Designing a nanobody against the head-to-tail stopper

The target is the head-to-tail stopper from Actinomycetes: MTFPFPAGETVTVVRAPLVDDGYGNQARDWPAAARTPHDGCAVAQGSRGGEAFTGDRNAVLSDLQVFMRPGADVVATDRLEVRGRTYEVVGEPFDWSSPFTGVRFGTVVYCNRVEG

The starting nanobody, numbered sequentially along its chain, is: EVQLLESGGGEVQPGGSLRLSCAASGFTFSYYIMSWYRQAPGKQREWVSTILASGITMYAESVKGRFTISRDNAKNTLYLQMSSLRAEDTAVYYCAKLQPRKYGSSGGPSYYWGQGTLVTVKP

A model of the two together, with the target as the first chain:
């Protein structure tokens, strides 16, 4: 398999603006969120389903992991729509590259299902 | 605790083949991105190959077509099949597990590393 992933799926990045919540606080306005589809993504089950392992307490427990093209515009405060369901990004999305060649692997995003 | 134990290294002639294994424990292997890196004497560690949790594979240009990464999730084992070996493939090969970071923590992702296994391709 090489990049891009022809059998990949579309993952939509959902980014809400900050607005005043009427009580002097800021809140994300999810109904007004911008939606940006990303084709060719790889989606796999994350570590949250693996309750049997003992882990680093700093480990990211996630429902899904999503692999996107290099330089994908996704940040920690975004949500993702995957297979008709909404997930919130957990941990920091990161872009891998080789320190010697500059070859970019892709952007890795971990996310959990939004409950409720 | 996360443990990664590489094996299968050794001495080979140019053009030869080796299969490296990495036995993994202390985590649910199938959920994690796994990689091979290598470090030749006097050089910085360099990326060789990655296999995603989905099974998608990626290779450094220098090994593409000669090396094959695979995983056996039932055995918690990562493999690197090396063929058409060359003198420049001589290095210690390391198994690596990607560790993502929590939102708001400092730094980027990190790796857990094995101890390495030496591959020597005779000149």
């Amino acid at each position: 398999m090489t990049f891009p992933f022809p059998a990949g799926e579309t993952v939509t990045v959902v980014r809400a603006p900050l607005v005043d919540d009427g009580y002097g606080n800021q809140a994300r306005d999810w109904p007004a969120a911008a939606r940006t589809p990303h084709d060719g993504c790889a989606v796999a089950q994350g570590s949250r389903g693996g309750e049997a392992f003992t882990g680093d307490r700093n480990a990211v427990l996630s429902d899904l992991q999503v692999f996107m093209r290099p330089g994908a515009d996704v940040v920690a405060t975004d949500r993702l729509e995957v297979r008709g369901r909404t997930y919130e990004v957990v941990g920091e999305p990161f872009d891998w590259s080789s320190p010697f060649t500059g070859v970019r692997f892709g952007t890795v995003v971990y996310c959990n299902r939004v409950e409720g | 605790e996360v443990q990664l134990l590489e094996s299968g290294g050794g001495e080979v002639q140019p053009g030869g083949s080796l299969r490296l294994s990495c036995a993994a424990s202390g985590f649910t292997f199938s959920y994690y991105i796994m990689s091979w890196y290598r470090q030749a004497p006097g050089k910085q560690r360099e990326w060789v190959s990655t296999i995603l949790a989905s099974g998608i594979t990626m290779y450094a240009e220098s090994v593409k077509g000669r090396f094959t990464i695979s995983r056996d999730n039932a055995k918690n084992t990562l493999y690197l099949q090396m063929s058409s070996l060359r003198a420049e493939d001589t290095a210690v090969y390391y198994c690596a597990k990607l560790q993502p970071r929590k939102y708001g923590s400092s730094g980027g992702p990190s790796y857990y590393w094995g101890q390495g296994t030496l591959v020597t391709v005779k000149p």

Every structure and binding effect described here is a computational prediction, not a measurement.

Problem: What happens when binder Ile56, in CDR2, changes to Asn?

Solution: Predicted affinity rises sharply, and this candidate becomes the reference, the design that subsequent candidates build on and are compared with. Asn keeps Ile's contact with target Phe5 and also reaches Ala42, suggesting a better fit.

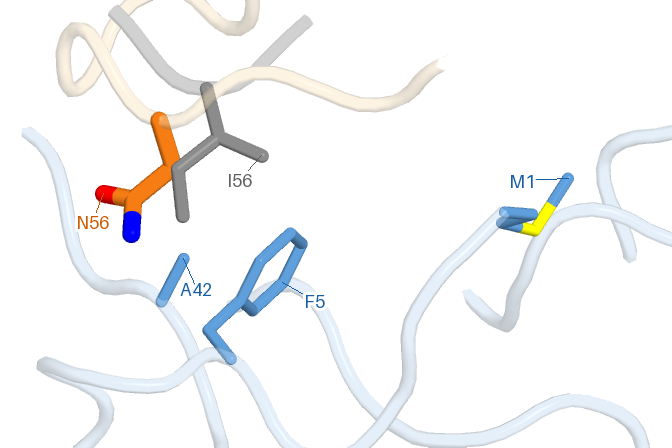
Ile56 to Asn near target Phe5 and Ala42, with the old side chain gray, the new one orange and target residues blue. Throughout, dashed lines are the polar contacts of just the one model drawn; the text counts only contacts that most of the models share.

Problem: How does the binder fare with Thr28 to Asn and Tyr31 to His in CDR1, plus Ser54 to Thr in CDR2?

Solution: It scores far below the reference. His31 adds hydrogen bonds to target Gly46 and Ser47, and Thr54 sits closer against the Ala42 strand. However, binder position 28 loses its side-chain hydrogen bonds, and Tyr32 releases target Asp56. These losses may outweigh the gains.

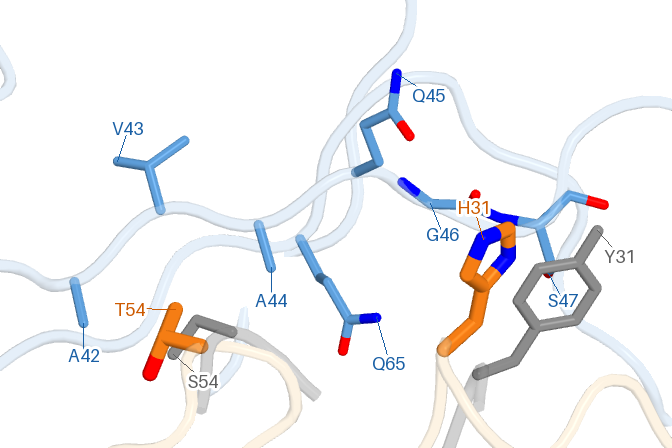
Tyr31 to His and Ser54 to Thr, with target Ala42 through Ser47.

Problem: What does Ile33 to Trp do in the binder's CDR1?

Solution: Predicted affinity falls steeply. Ile33 rests against target Trp96, where a bulky indole may not fit, though the candidate's placement is too uncertain to tell.

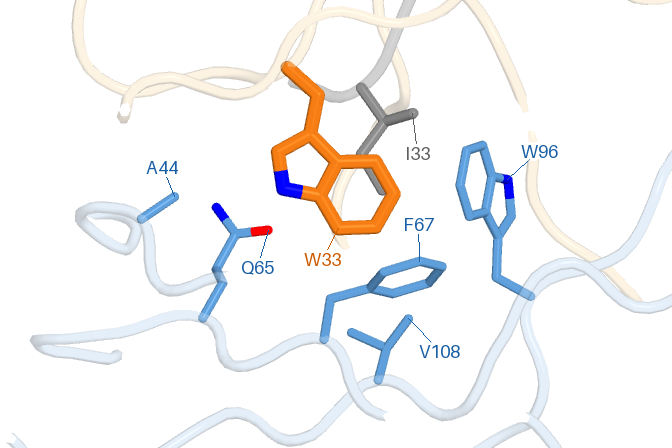
Ile33 to Trp, with target Phe67 and Trp96.

Problem: What if the binder combines Ser54 to Thr with Asn56 to Ile?

Solution: The predicted effect is strongly negative. Thr54 meets target Ala44, but Ile56 gives up target Ala42, and binder Tyr32 again loses its hydrogen bond. Undoing the earlier gain could account for much of the drop.

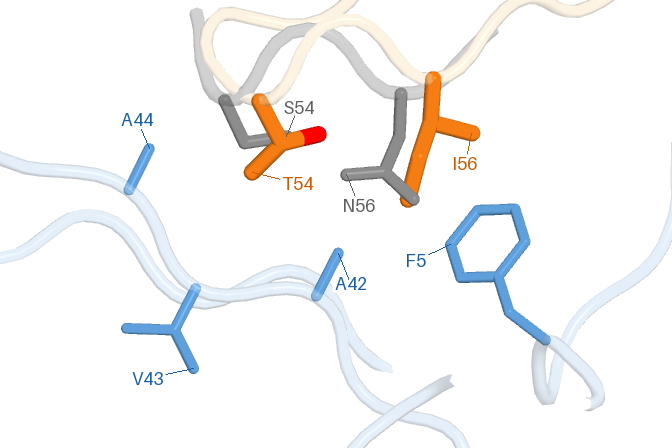
Ser54 to Thr and Asn56 to Ile, with target Phe5, Ala42 and Ala44.

Problem: How does Gln99 to Arg, in the binder's CDR3, compare?

Solution: It underperforms in silico. Gln hydrogen-bonds to the backbone of target Asn58, whereas Arg only leans on that residue, possibly leaving its charge without a partner.

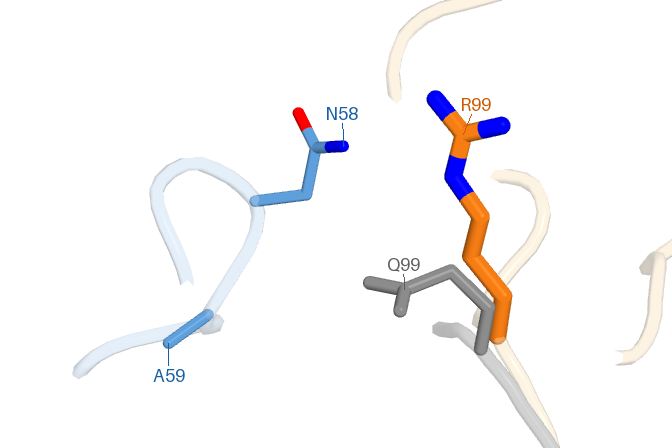
Gln99 to Arg, with target Asn58 and Ala59.

Problem: What follows from Tyr32 to Asp in the binder's CDR1?

Solution: Predicted affinity falls. Tyr hydrogen-bonds to target Asp56, while the replacement finds no lasting contact. A short carboxylate probably lacks the reach, and may be repelled by the target's acid.

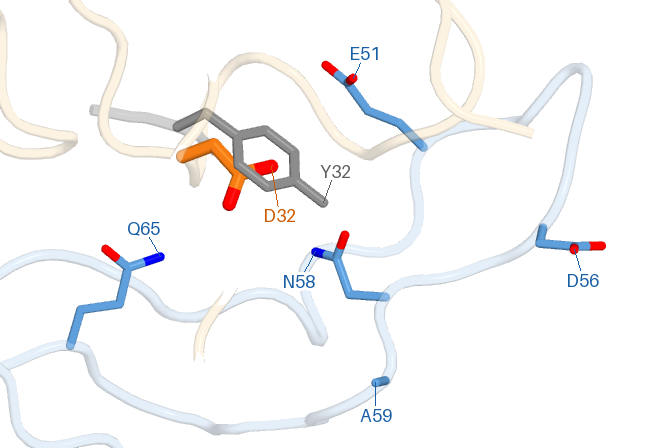
Tyr32 to Asp, with target Glu51 and Asp56.

Problem: How does the binder's CDR2 respond to Thr50 to Ile, Ala53 to Tyr and Ser54 to Asn?

Solution: The candidate scores far below the reference. Ile50 adds target Phe105, and Tyr53 presses against target Ala44 and Gln65. Elsewhere, binder Pro100 and Tyr111 lose their contacts with target Val60 and Ser97, respectively. Added bulk in CDR2 may unseat CDR3.

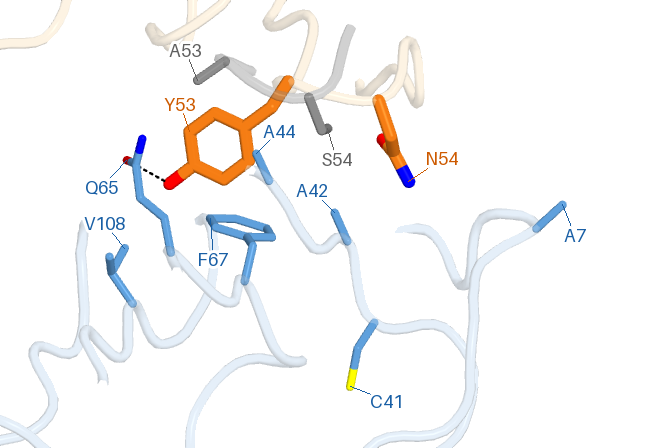
Ala53 to Tyr and Ser54 to Asn, with target Ala42, Ala44 and Gln65.

Problem: What about Tyr31 to Asn with Ser54 to Ile in the binder?

Solution: Predicted affinity falls sharply. In the reference, Tyr31 lies against target Ser47, and Ser54 skims the target's Ala42 strand. The candidate has no reliable modelled arrangement, so contacts cannot explain the result.

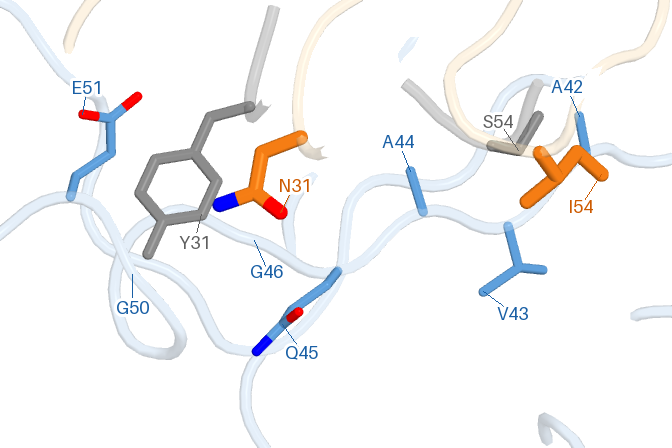
Tyr31 to Asn and Ser54 to Ile, with target Ala42 through Gly46.

Problem: What does changing binder Gln99 to Val do?

Solution: The candidate scores about level with the reference and is not kept. Val contacts target Asp56, while the hydrogen bonds from binder Gln99 and Tyr32 disappear. A new backbone bond between binder Lys102 and target Asn58 may compensate.

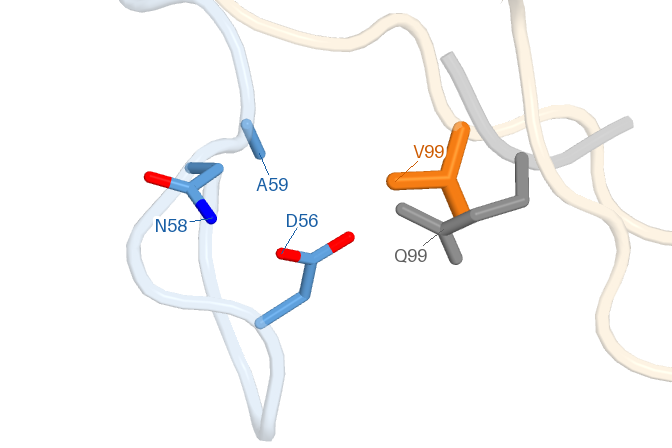
Gln99 to Val, with target Asp56 and Asn58.

Problem: How do Thr28 to Ser and Ser30 to Arg work together in the binder's CDR1?

Solution: The pair outperforms the reference in silico and is carried forward. Position 28 trades hydrogen bonds with target Glu51 and Thr54 for bonds with Phe53 and Asp56. Neither residue at binder position 30 holds a steady contact, so a reseated loop is a plausible cause, although neither substitution is tested alone.

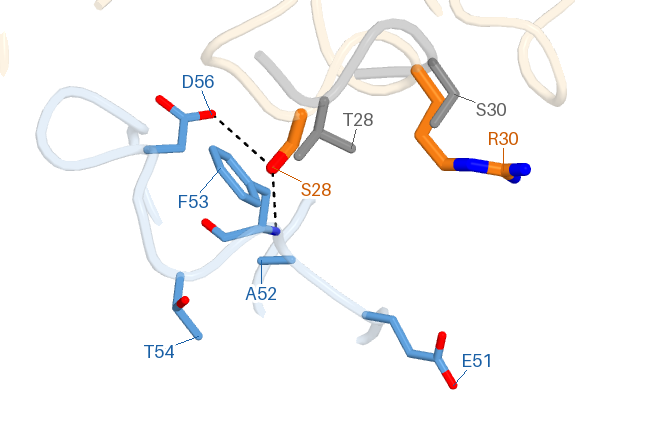
Thr28 to Ser and Ser30 to Arg, with target Glu51, Phe53 and Asp56.

Problem: What is the effect of Lys102 to Gln in the binder's CDR3?

Solution: Predicted affinity is essentially unchanged, and Lys stays. Gln loses the hydrogen bond to target Arg57's backbone and only grazes Asn58, suggesting that these contacts contribute little.

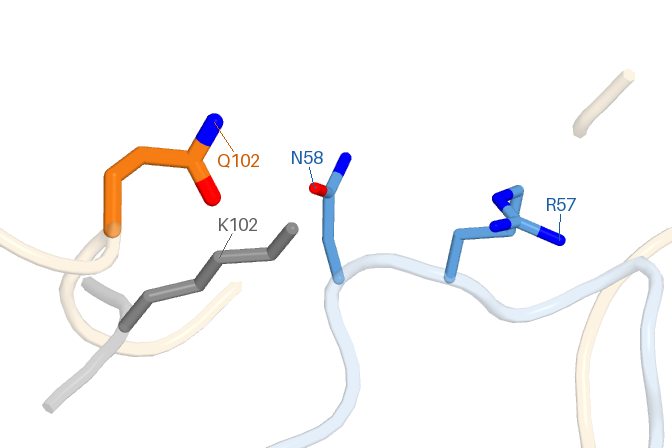
Lys102 to Gln, with target Arg57 and Asn58.

Problem: Where does a binder with Thr50 to Ser and Asn56 to Tyr land?

Solution: It roughly ties with the reference, which stands. Ser50 still touches target Trp96. Tyr56 retains target Phe5 and Ala42 and adds hydrogen bonds to the Ala7 and Gly8 backbone. The contacts do not explain why this brings no net gain.

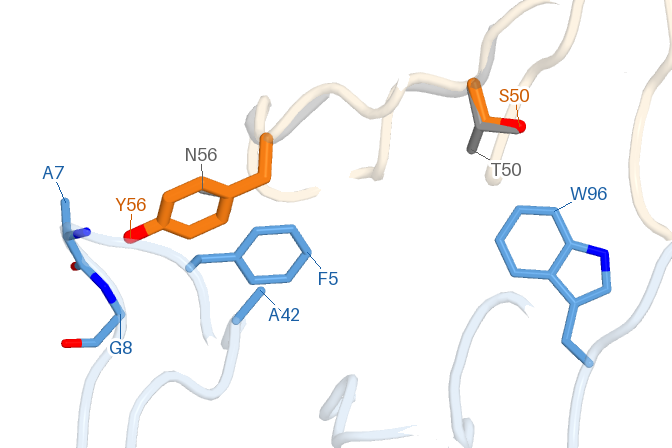
Asn56 to Tyr and Thr50 to Ser, with target Phe5, Ala7, Gly8 and Trp96.

Problem: What if all three binder loops change, with Tyr31 to Leu, Thr57 to Phe and Arg101 to Asn?

Solution: The predicted effect is positive, making this the reference. Leu31 preserves contact with target Gly46, Ser47 and Gln65, Phe57 brushes target Met1, and Asn101 gives up target Glu92. Binder Arg30 gains hydrogen bonds to the backbone of target Gly46 and Gly50. Perhaps the smaller Leu lets Arg's guanidinium reach these exposed carbonyls.

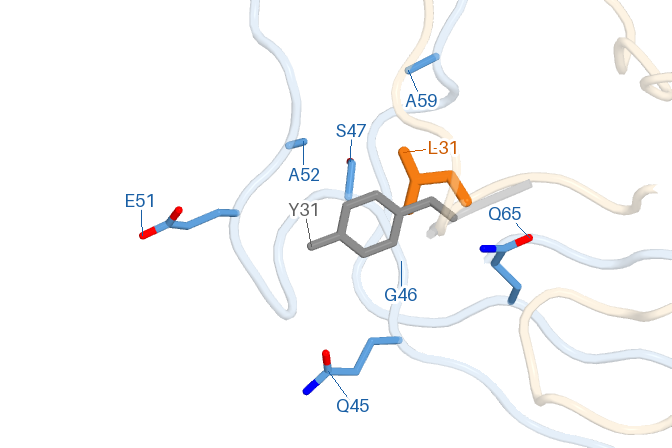
Tyr31 to Leu, with target Gly46, Ser47 and Gln65.

Problem: What comes of Phe57 to Ala in the binder's CDR2?

Solution: The candidate scores below the reference. Neither side chain makes much contact, but binder Arg30 loses target Gly50, and binder Leu52 loses target Trp96. Phe may therefore act indirectly, by positioning the loops.

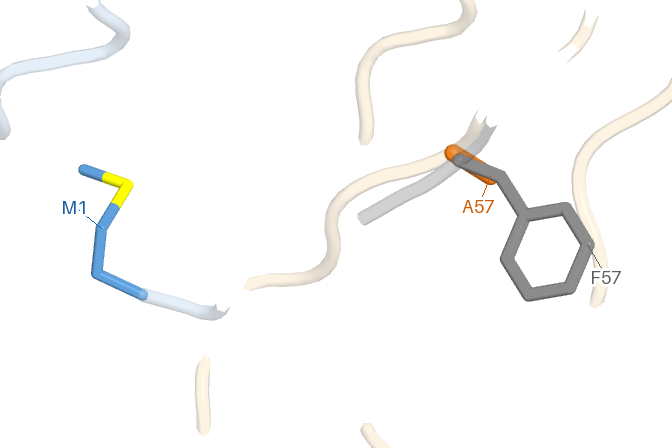
Phe57 to Ala, with target Met1.

Problem: How does the binder do with Arg30 to Leu, Leu52 to Met and Ala53 to Asp?

Solution: It underperforms heavily in silico. Leu30 cannot reproduce Arg's hydrogen bonds, and Met52 lacks Leu's contacts with target Phe5 and Trp96. Asp53 bonds to target Gln65 and Tyr110, but the binder shifts, and its Leu31 leaves target Gly46 and Ser47.

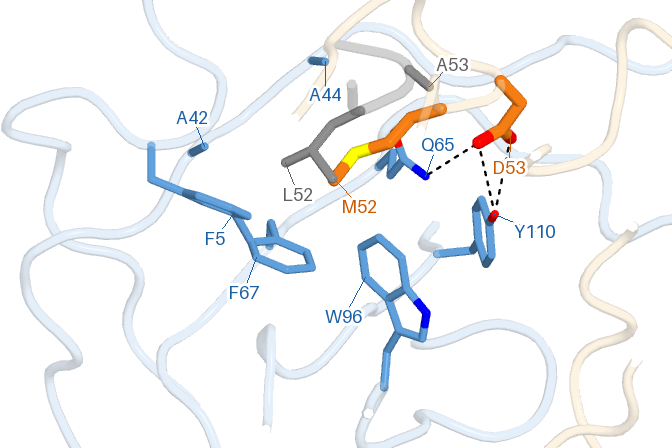
Leu52 to Met and Ala53 to Asp, with target Gln65, Phe67, Trp96 and Tyr110.

Problem: What do Arg30 to His, Leu31 to Ser and Ala53 to Leu do to the binder?

Solution: Predicted affinity falls a long way. His30 and Ser31 scarcely reach the target, and position 53 moves from target Phe67 to Gln65. Losing CDR1's grip on the target's glycine-rich loop probably contributes.

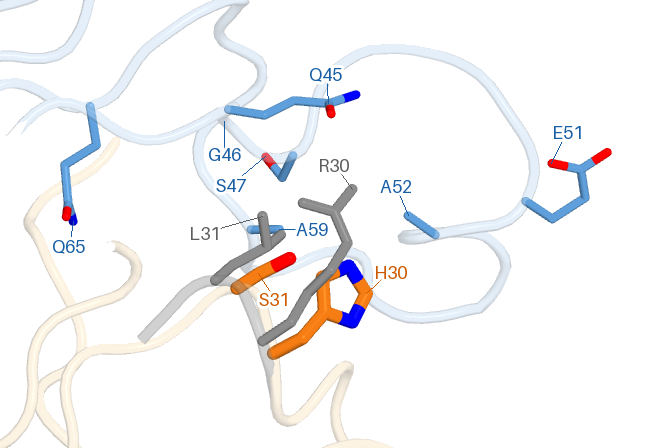
Arg30 to His and Leu31 to Ser, with target Gly46, Ser47 and Ala52.

The best design overall carries Thr28 to Ser, Ser30 to Arg, Tyr31 to Leu, Ile56 to Asn, Thr57 to Phe and Arg101 to Asn. Its interface is confidently modelled, and its predicted affinity is far above that of the starting nanobody.

Its sequence is: EVQLLESGGGEVQPGGSLRLSCAASGFSFRLYIMSWYRQAPGKQREWVSTILASGNFMYAESVKGRFTISRDNAKNTLYLQMSSLRAEDTAVYYCAKLQPNKYGSSGGPSYYWGQGTLVTVKP

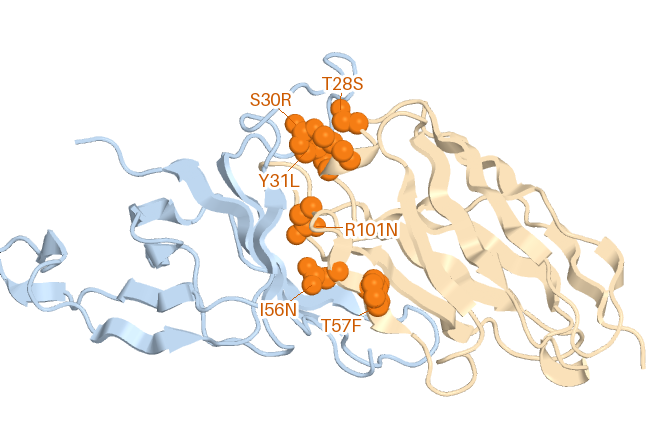
The final complex, with the target pale blue, the binder pale orange and substituted side chains as orange spheres.

The predictions favor a binder that covers the target's aromatic surface with largely nonpolar side chains. Binder Ile33, Thr50, Leu52, Met58, Leu98 and Pro109 surround target Trp96, while framework Tyr37, Gln44, Arg45 and Trp113 meet target Phe100. Most of these positions remain untested.

Against the target loop from Gly46 to Asp56, the predictions favor hydrogen bonding from CDR1: a small Ser28, a long donor in Arg30 and the phenol of Tyr32, with Leu31 nestled alongside. In CDR2 they favor Phe over Ala at 57, and a residue such as Asn at 56 that reaches both target Phe5 and Ala42.

They disfavor Trp33, Asp32 and Arg99 in the binder. Every candidate that enlarges Ala53 or Ser54, or replaces Arg30, also scores far lower. Those substitutions always come with others, so keeping 53 and 54 small and retaining Arg30 are reasonable inferences, not isolated results.